Editing a minibinder against a Bacteroides DUF4369 domain-containing protein

Target, a DUF4369 domain-containing protein from Bacteroides: MKYKSVLLIAVFVCIAQLFYGQERYTIRGEFPDHSLDNEYVLLYDRSALQGESERLKEAFIDSILVVDKVFHYEGTIDRKPFLASIYCSKGRHLKYSTTFIIEPGNVRIRITDWENEGDVLGTPINDDYNTYIIERGKQIGGRRSLKTGRGEIKKVVLIREMINTYLSKMRTNTLKKADLDF

Starting binder: DEEEMKKLMEKYKKEFEEKMKNFKGSPEDKKMLEEMFKDFVENGEFSSEEEMFDAYIPIMVHVLALQ

Computed backbone of the complex, before any changes:
């Protein structure tokens, strides 16, 4: 093997490593039936929206085709975990939406029926949030609601601290009535 | 709360009306968008501002796509 070729390969590898400072994430979702096949799931950086529809173009990340009940997306992230939203419509009707955290790793979204928000799993903050919602539901005896669960995830770090505190008290059987208020 | 929800809905009504006044798409598409928004206002059941926003966003996506 010529050492010029080895040197060229080595330079190429070094240059490629300079571009690999970004981390990767995936999103895979599965709907409960085929009603959204061939529709697009629209993915937005919810933090960039700042509650203003005028920011739609700058907050837009991508559109993701639904195939055989499934959608799959691969992206990169070079910042702290952030809040993301997806929307999927059928015709003029919003059929599904949810908000979750984008962070490095493989995010999985499973919707078992159309009356529930579904589970968002596969990455640390999403796992903790999902556990929090399930355990809170057991304590208050009701279904999780978008208001009680999603309304409180505006600050990713604060929400994670709240979830960890709640789960710790559950494990040590020291949960108090005040801990159930949002 | 209910007061903040009412203010947000009024904001969306003004924003949508302004977009329809300057709408550059077909009259047929304009009528469809107005029906979508009417349904949002009249039949929407929202327990939070975030829920209302999430229902409004698809309408604005259609406004952008159809003009």
């Amino acid at each position: 093997m010529k050492y010029k070729s080895v040197l060229l390969i080595a330079v190429f590898v070094c240059i490629a490593q300079l571009f690999y400072g970004q981390e990767r994430y995936t999103i895979r979702g599965e709907f409960p039936d085929h009603s959204l096949d061939n529709e697009y799931v629209l993915l937005y950086d919810r933090s960039a929206l700042q509650g203003e529809s005028e920011r739609l173009k700058e907050a837009f990340i991508d559109s993701i085709l639904v195939v055989d009940k499934v959608f799959h997306y691969e992206g990169t992230i070079d910042r702290k975990p952030f809040l993301a939203s997806i929307y999927c419509s059928k015709g003029r009707h919003l059929k599904y939406s949810t908000t979750f955290i984008i962070e490095p790793g493989n995010v999985r979204i499973r919707i078992t029926d159309w009356e529930n928000e579904g589970d968002v799993l596969g990455t640390p903050i999403n796992d903790d949030y999902n556990t929090y919602i399930i355990e809170r539901g057991k304590q208050i005896g009701g279904r999780r609601s978008l208001k009680t669960g999603r309304g409180e995830i505006k600050k990713v770090v604060l929400i994670r601290e709240m979830i960890n505190t709640y789960l710790s008290k559950m494990r040590t059987n020291t949960l108090k009535k005040a801990d159930l208020d949002f | 709360d209910e007061e903040e929800m009412k203010k947000l809905m009024e904001k969306y009504k003004k924003e949508f009306e302004e977009k329809m006044k300057n709408f550059k798409g077909s009259p047929e598409d304009k009528k469809m968008l107005e029906e979508m928004f009417k349904d949002f206002v009249e039949n929407g059941e929202f327990s939070s501002e975030e829920e209302m926003f999430d229902a409004y966003i698809p309408i604005m996506v259609h406004v952008l796509a159809l003009q």

Every structure and binding outcome here was computed, not measured.

The first candidate, with isoleucine in place of Asp54 and asparagine in place of Ile57 in the binder's third helix, ranked worse than the starting design, which remained the reference. Neither had a reliable pose, so contacts could not explain the difference.

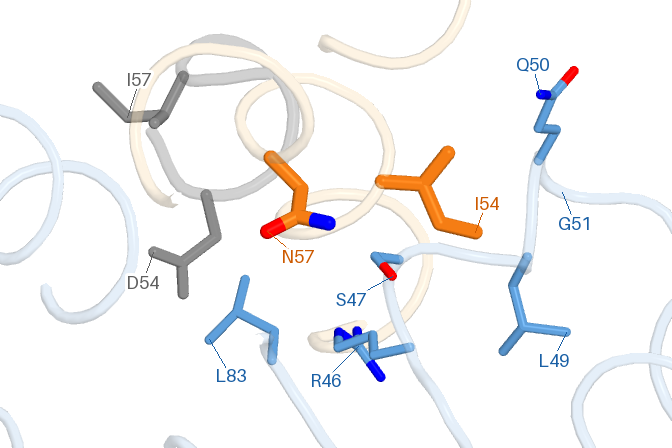
Isoleucine in place of Asp54 and asparagine in place of Ile57 near target Arg46 and Leu49, with old side chains gray, new ones orange and target residues blue. Throughout, dashed lines are the polar contacts of just the one model drawn; the text goes by what most predictions agree on, which may be fewer bonds.

Glutamate in place of loop residue Ser47, tyrosine in place of Ser48 and asparagine in place of Ile57 came out behind in the prediction. The binder still could not be placed with confidence, and the edits were dropped.

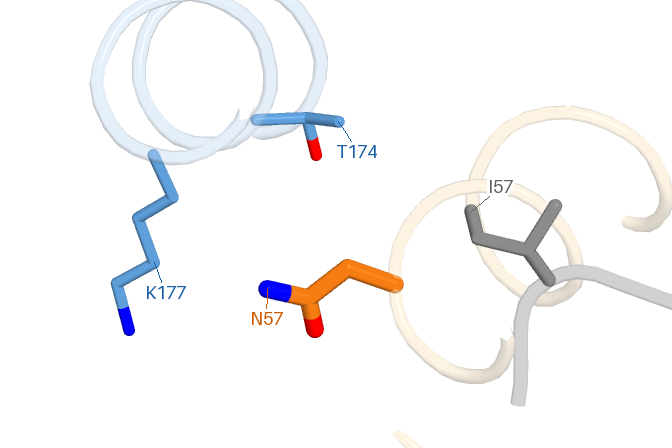
Asparagine in place of Ile57, with target Thr174 and Lys177.

Next came asparagine in place of Lys11 in the first helix, with tryptophan in place of Glu50 and glutamate in place of Phe53 in the third. This candidate ranked worse, again without a dependable pose to interpret.

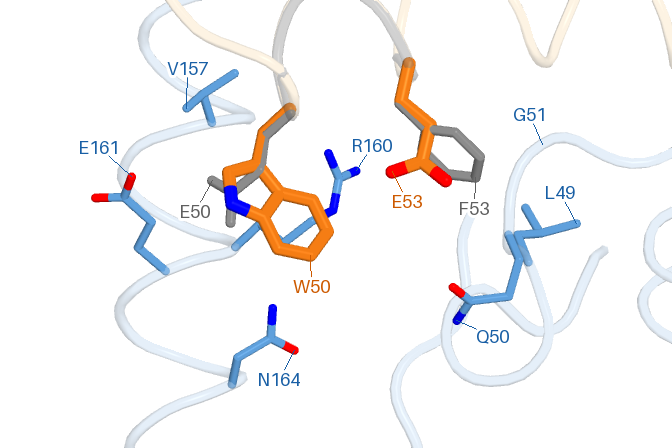
Tryptophan in place of Glu50 and glutamate in place of Phe53, with target Leu49, Val157 and Arg160.

Phenylalanine in place of Tyr12, alanine in place of Pro58 and glutamate in place of Leu64 ranked better and became the reference. A credible pose emerged, with binder Ala58 against target Tyr87 and binder Glu64 against target Leu56 and Lys57, while Phe12 made no lasting contact. Proline lacks the backbone hydrogen that a helix needs for bonding, so removing it may have steadied the third helix, though that edit was never tested alone.

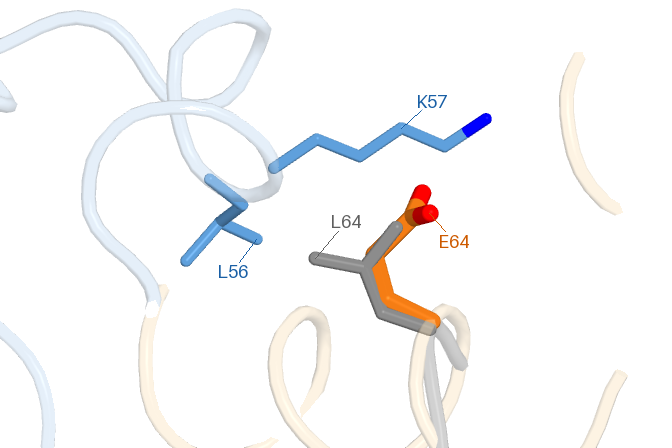
Glutamate in place of Leu64, with target Leu56 and Lys57.

A candidate with alanine in place of Lys19 and tyrosine in place of Met32 was expected to be a weaker binder and was set aside. Met32, in the second helix, had rested on target Leu94, whereas Lys19 had no steady partner on the target. The pose became uncertain, leaving the cause unclear.

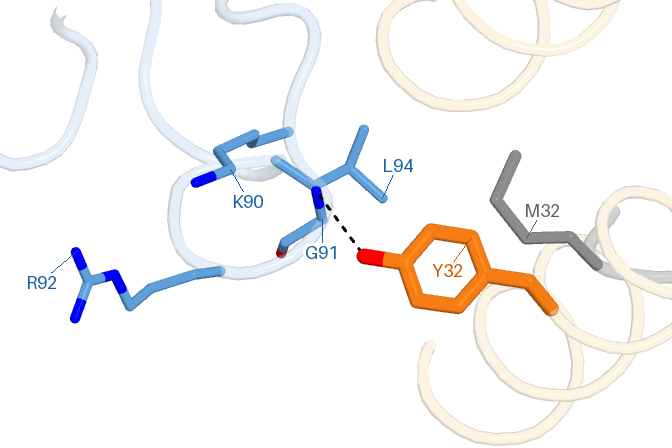
Tyrosine in place of Met32, with target Arg92 and Leu94.

Tyrosine in place of Met32, now with leucine in place of His62 and methionine in place of Ala65, came out ahead in the prediction, and all three edits were kept. The pose shifted. His62 had hydrogen-bonded to the backbone of target Cys88 and Leu94, while Leu62 only grazed that region. However, where Ala65 had just brushed target Leu42, the longer Met65 lay across Leu42, Tyr87, Cys88 and Ser89. Binder Tyr32 settled against target Arg92, which also gained a salt bridge to binder Asp29. The added packing plausibly outweighed the lost hydrogen bonds, and Tyr32's mixed results suggested that its surroundings mattered.

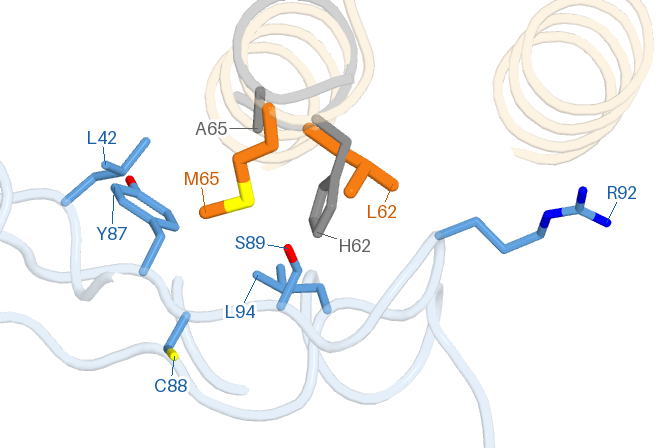
Leucine in place of His62 and methionine in place of Ala65, with target Leu42, Tyr87, Cys88 and Leu94.

Methionine in place of Tyr32 and aspartate in place of Phe53 ranked far worse, with no reliable pose, and the reference stood. Besides taking the tyrosine off target Arg92, the edits removed a ring that had covered target Leu49, Gly51, Glu52 and Ser53. A short, acidic side chain was probably a poor match for that greasy leucine and nearby glutamate.

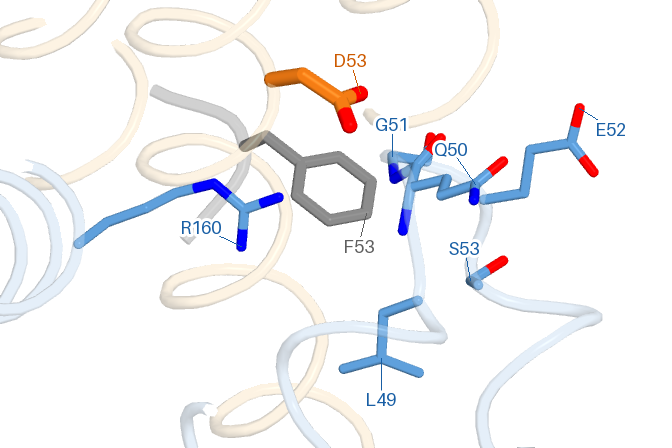
Aspartate in place of Phe53, with target Leu49, Gly51, Glu52 and Ser53.

Asparagine in place of Lys11, glutamine in place of Glu15 and asparagine in place of Glu45 fell far behind in the prediction and left the pose unresolved. Lys11 had formed a salt bridge with target Glu52, which neutral asparagine cannot do. Glu15 had hydrogen-bonded to target Ser53 close to the like-charged Glu54, and Glu45 had only skimmed target Lys154. The missing bridge was a possible cause, but it was not isolated.

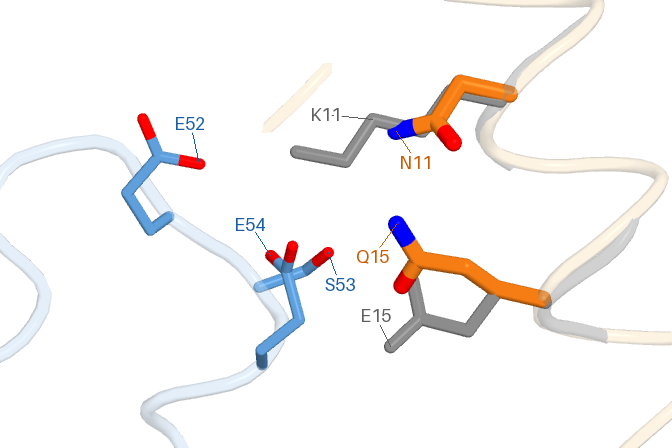
Asparagine in place of Lys11 and glutamine in place of Glu15, with target Glu52, Ser53 and Glu54.

With glutamate in place of Ser47 and lysine in place of Ala58, the next candidate was expected to be a stronger binder and became the reference. Position 47 made no steady target contact either way. Ala58 had leaned on target Ile153, but in a shifted pose Lys58 reached target Tyr87 and Leu94. Lysine's long carbon stem can pack against nonpolar groups, which may have offset losses elsewhere, including the salt bridge from binder Asp39 to target Arg150.

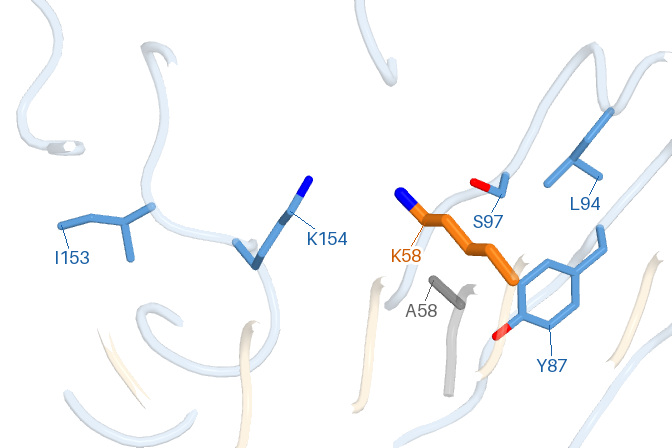
Lysine in place of Ala58, with target Tyr87, Leu94 and Ile153.

Proline in place of Glu47 and glutamine in place of Glu51 ranked far worse and gave no trustworthy pose. Glu51 had lain against target Lys154, where a negative charge was probably welcome. Glu47 had no stable target contact, but proline could have constrained the loop leading into the third helix.

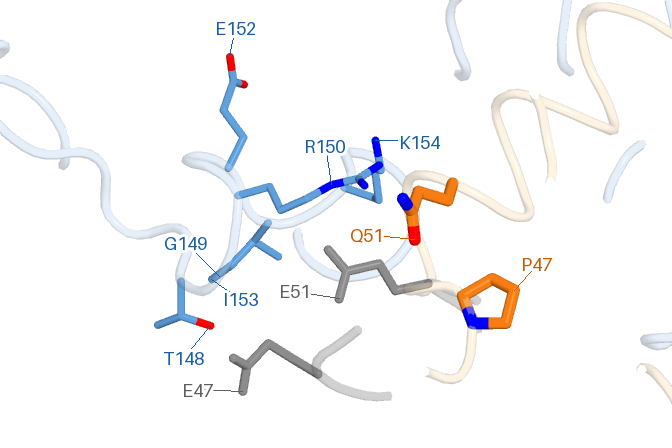
Proline in place of Glu47 and glutamine in place of Glu51, with target Arg150, Ile153 and Lys154.

Leucine in place of Tyr32 and isoleucine in place of Leu62 came out behind in the prediction, so neither was kept. Both original residues had packed against target Arg92. Leu32 still did, but Ile62 only brushed it and Leu94, and binder Met65 lost contact with target Tyr87. Isoleucine branches closer to the backbone than leucine and may have fitted less snugly, although losing the aromatic ring could also have mattered.

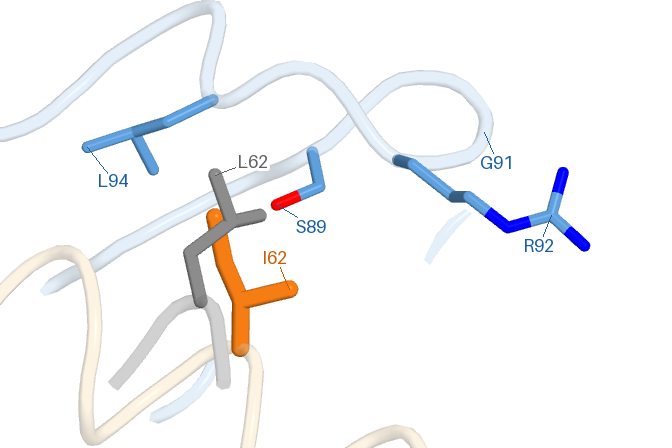
Isoleucine in place of Leu62, with target Arg92 and Leu94.

Arginine in place of Glu15 and methionine in place of Glu28 made for a far weaker expected binder with no settled pose. Glu15 had hydrogen-bonded to target Ser53 near the acidic Glu52 and Glu54, and Glu28 had lightly touched target Arg92. Arginine might have seemed a good match for those acids, and the contacts did not explain the setback.

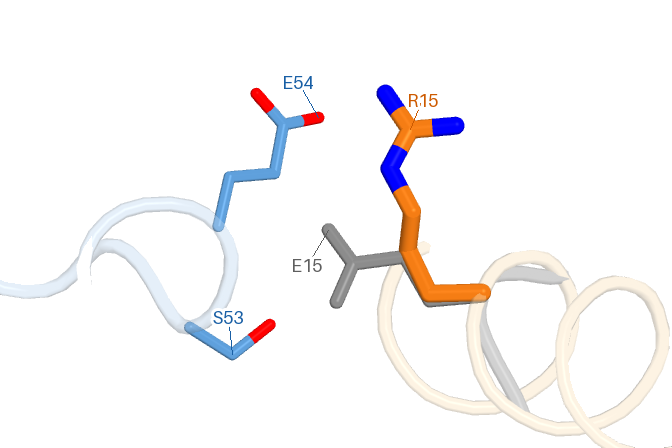
Arginine in place of Glu15, with target Ser53 and Glu54.

Asparagine in place of Phe53, tyrosine in place of Leu62 and alanine in place of Met65 ranked far worse. The pose moved, and Tyr62 left target Arg92 for Ser89 and Lys95, hydrogen-bonding to the backbone of Tyr96. Meanwhile Asn53 only grazed target Gln50 and Gly51, and Ala65 kept just a light touch on target Leu42. New polar contacts, including salt bridges to target Arg150 and Lys154, apparently could not compensate for shrinking two well-packed hydrophobic side chains.

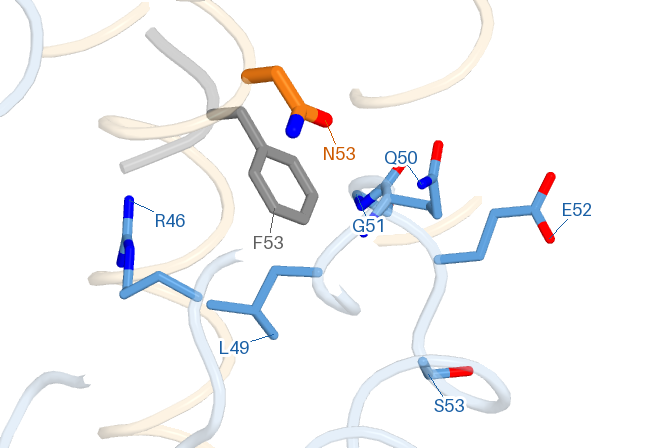
Asparagine in place of Phe53, with target Leu49, Gln50 and Gly51.

Tyrosine in place of Glu28, glutamine in place of Phe53 and tryptophan in place of Asp54 finished far behind in the prediction, without a clear pose. Glu28 had only brushed target Arg92, but the other edits removed the ring on target Leu49 and Asp54's salt bridge to target Arg46. Every polar replacement for Phe53 had ranked worse, though always alongside other edits.

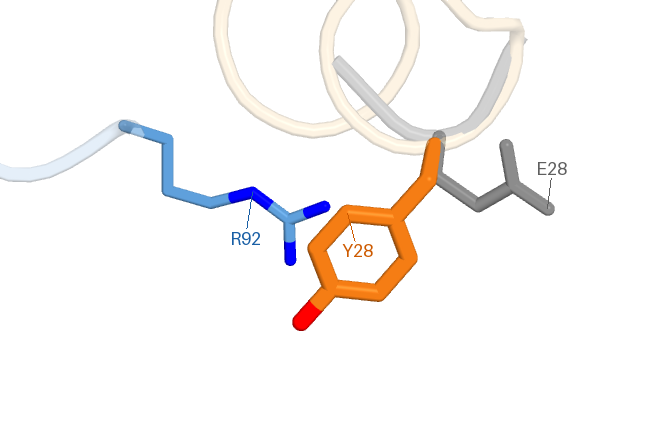
Tyrosine in place of Glu28, with target Arg92.

Glutamine in place of Glu15 and valine in place of Glu64 ranked better, giving a new reference. Gln15 kept the hydrogen bond to target Ser53 without putting a negative charge beside target Glu52 and Glu54. Val64 lightly touched target Tyr44 as well as Leu56, which Glu64 had already grazed. Binder Glu50 gained packing on target Val156 and Val157, and binder Met60 on target Ser53. Reduced repulsion may have helped. If so, glutamine's earlier poor showing could have come from its companion edits, including the loss of Lys11.

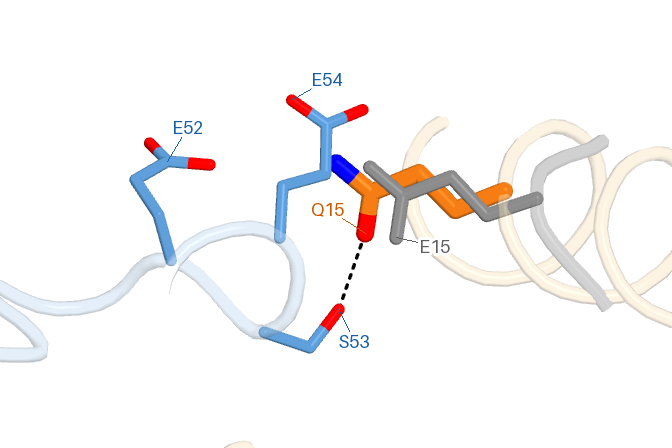
Glutamine in place of Glu15, with target Glu52, Ser53 and Glu54.

Asparagine in place of Glu28, glutamine in place of Glu51 and tyrosine in place of Met65 gave an expected weaker binder, and the reference was retained. Position 28 still just touched target Arg92, while position 51 moved from target Lys154 to Ile153. Tyr65 hydrogen-bonded to target Glu39 and stayed on Ser89, but gave up methionine's packing on Leu42, Tyr87 and Cys88. Binder Lys58 also left target Tyr87, and binder Glu50 left target Val156 and Val157. The rigid ring perhaps followed this surface less well than flexible methionine.

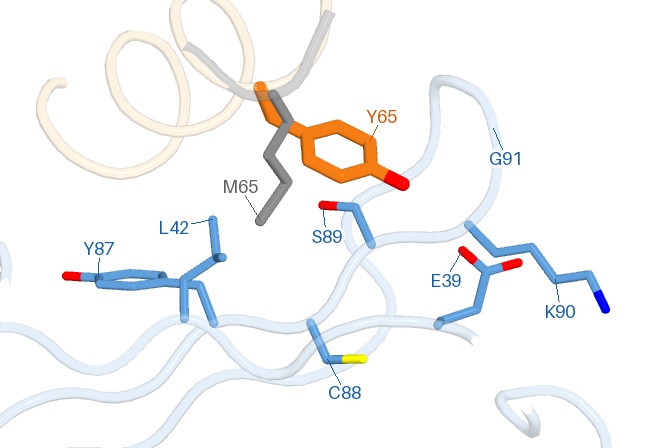
Tyrosine in place of Met65, with target Glu39, Leu42, Tyr87 and Ser89.

The best design overall ranked far better than the start and had a confidently predicted interface. It carried forward Phe12, Gln15, Tyr32, Glu47, Lys58, Leu62, Val64 and Met65.

Final binder: DEEEMKKLMEKFKKQFEEKMKNFKGSPEDKKYLEEMFKDFVENGEFESEEEMFDAYIKIMVLVVMLQ

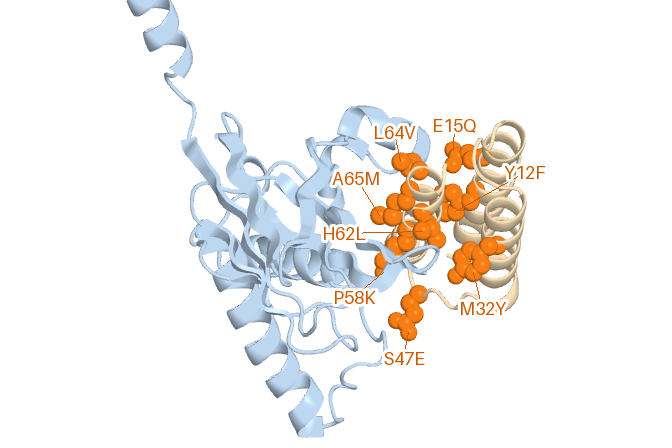
The final complex, with the target pale blue, the binder pale orange and side chains that differ from the start as orange spheres.

The predictions favor a binder whose third helix supplies most of the packing. That means an aromatic Phe53 over target Leu49, aliphatic Ile57 and Val61 around target Leu56, a long Lys58 on target Tyr87 and Leu94, and a flexible, hydrophobic Met65 across target Leu42 and Tyr87 to Ser89. Target Arg92 is best surrounded by binder Tyr32, Leu62 and Leu66, with Asp29 pairing its charge.

They also favor matched charges elsewhere: binder Lys11 with target Glu52, binder Asp54 with target Arg46, and binder Glu50 and Glu51 beside target Arg160 and Lys154. At binder position 15, a neutral hydrogen-bonding side chain appears to suit target Ser53. Since edits always came in groups, the cautions are inferences: avoid polar residues at binder position 53, proline at 47 or 58, alanine or tyrosine at 65, and removing the charge at 11, 51 or 54.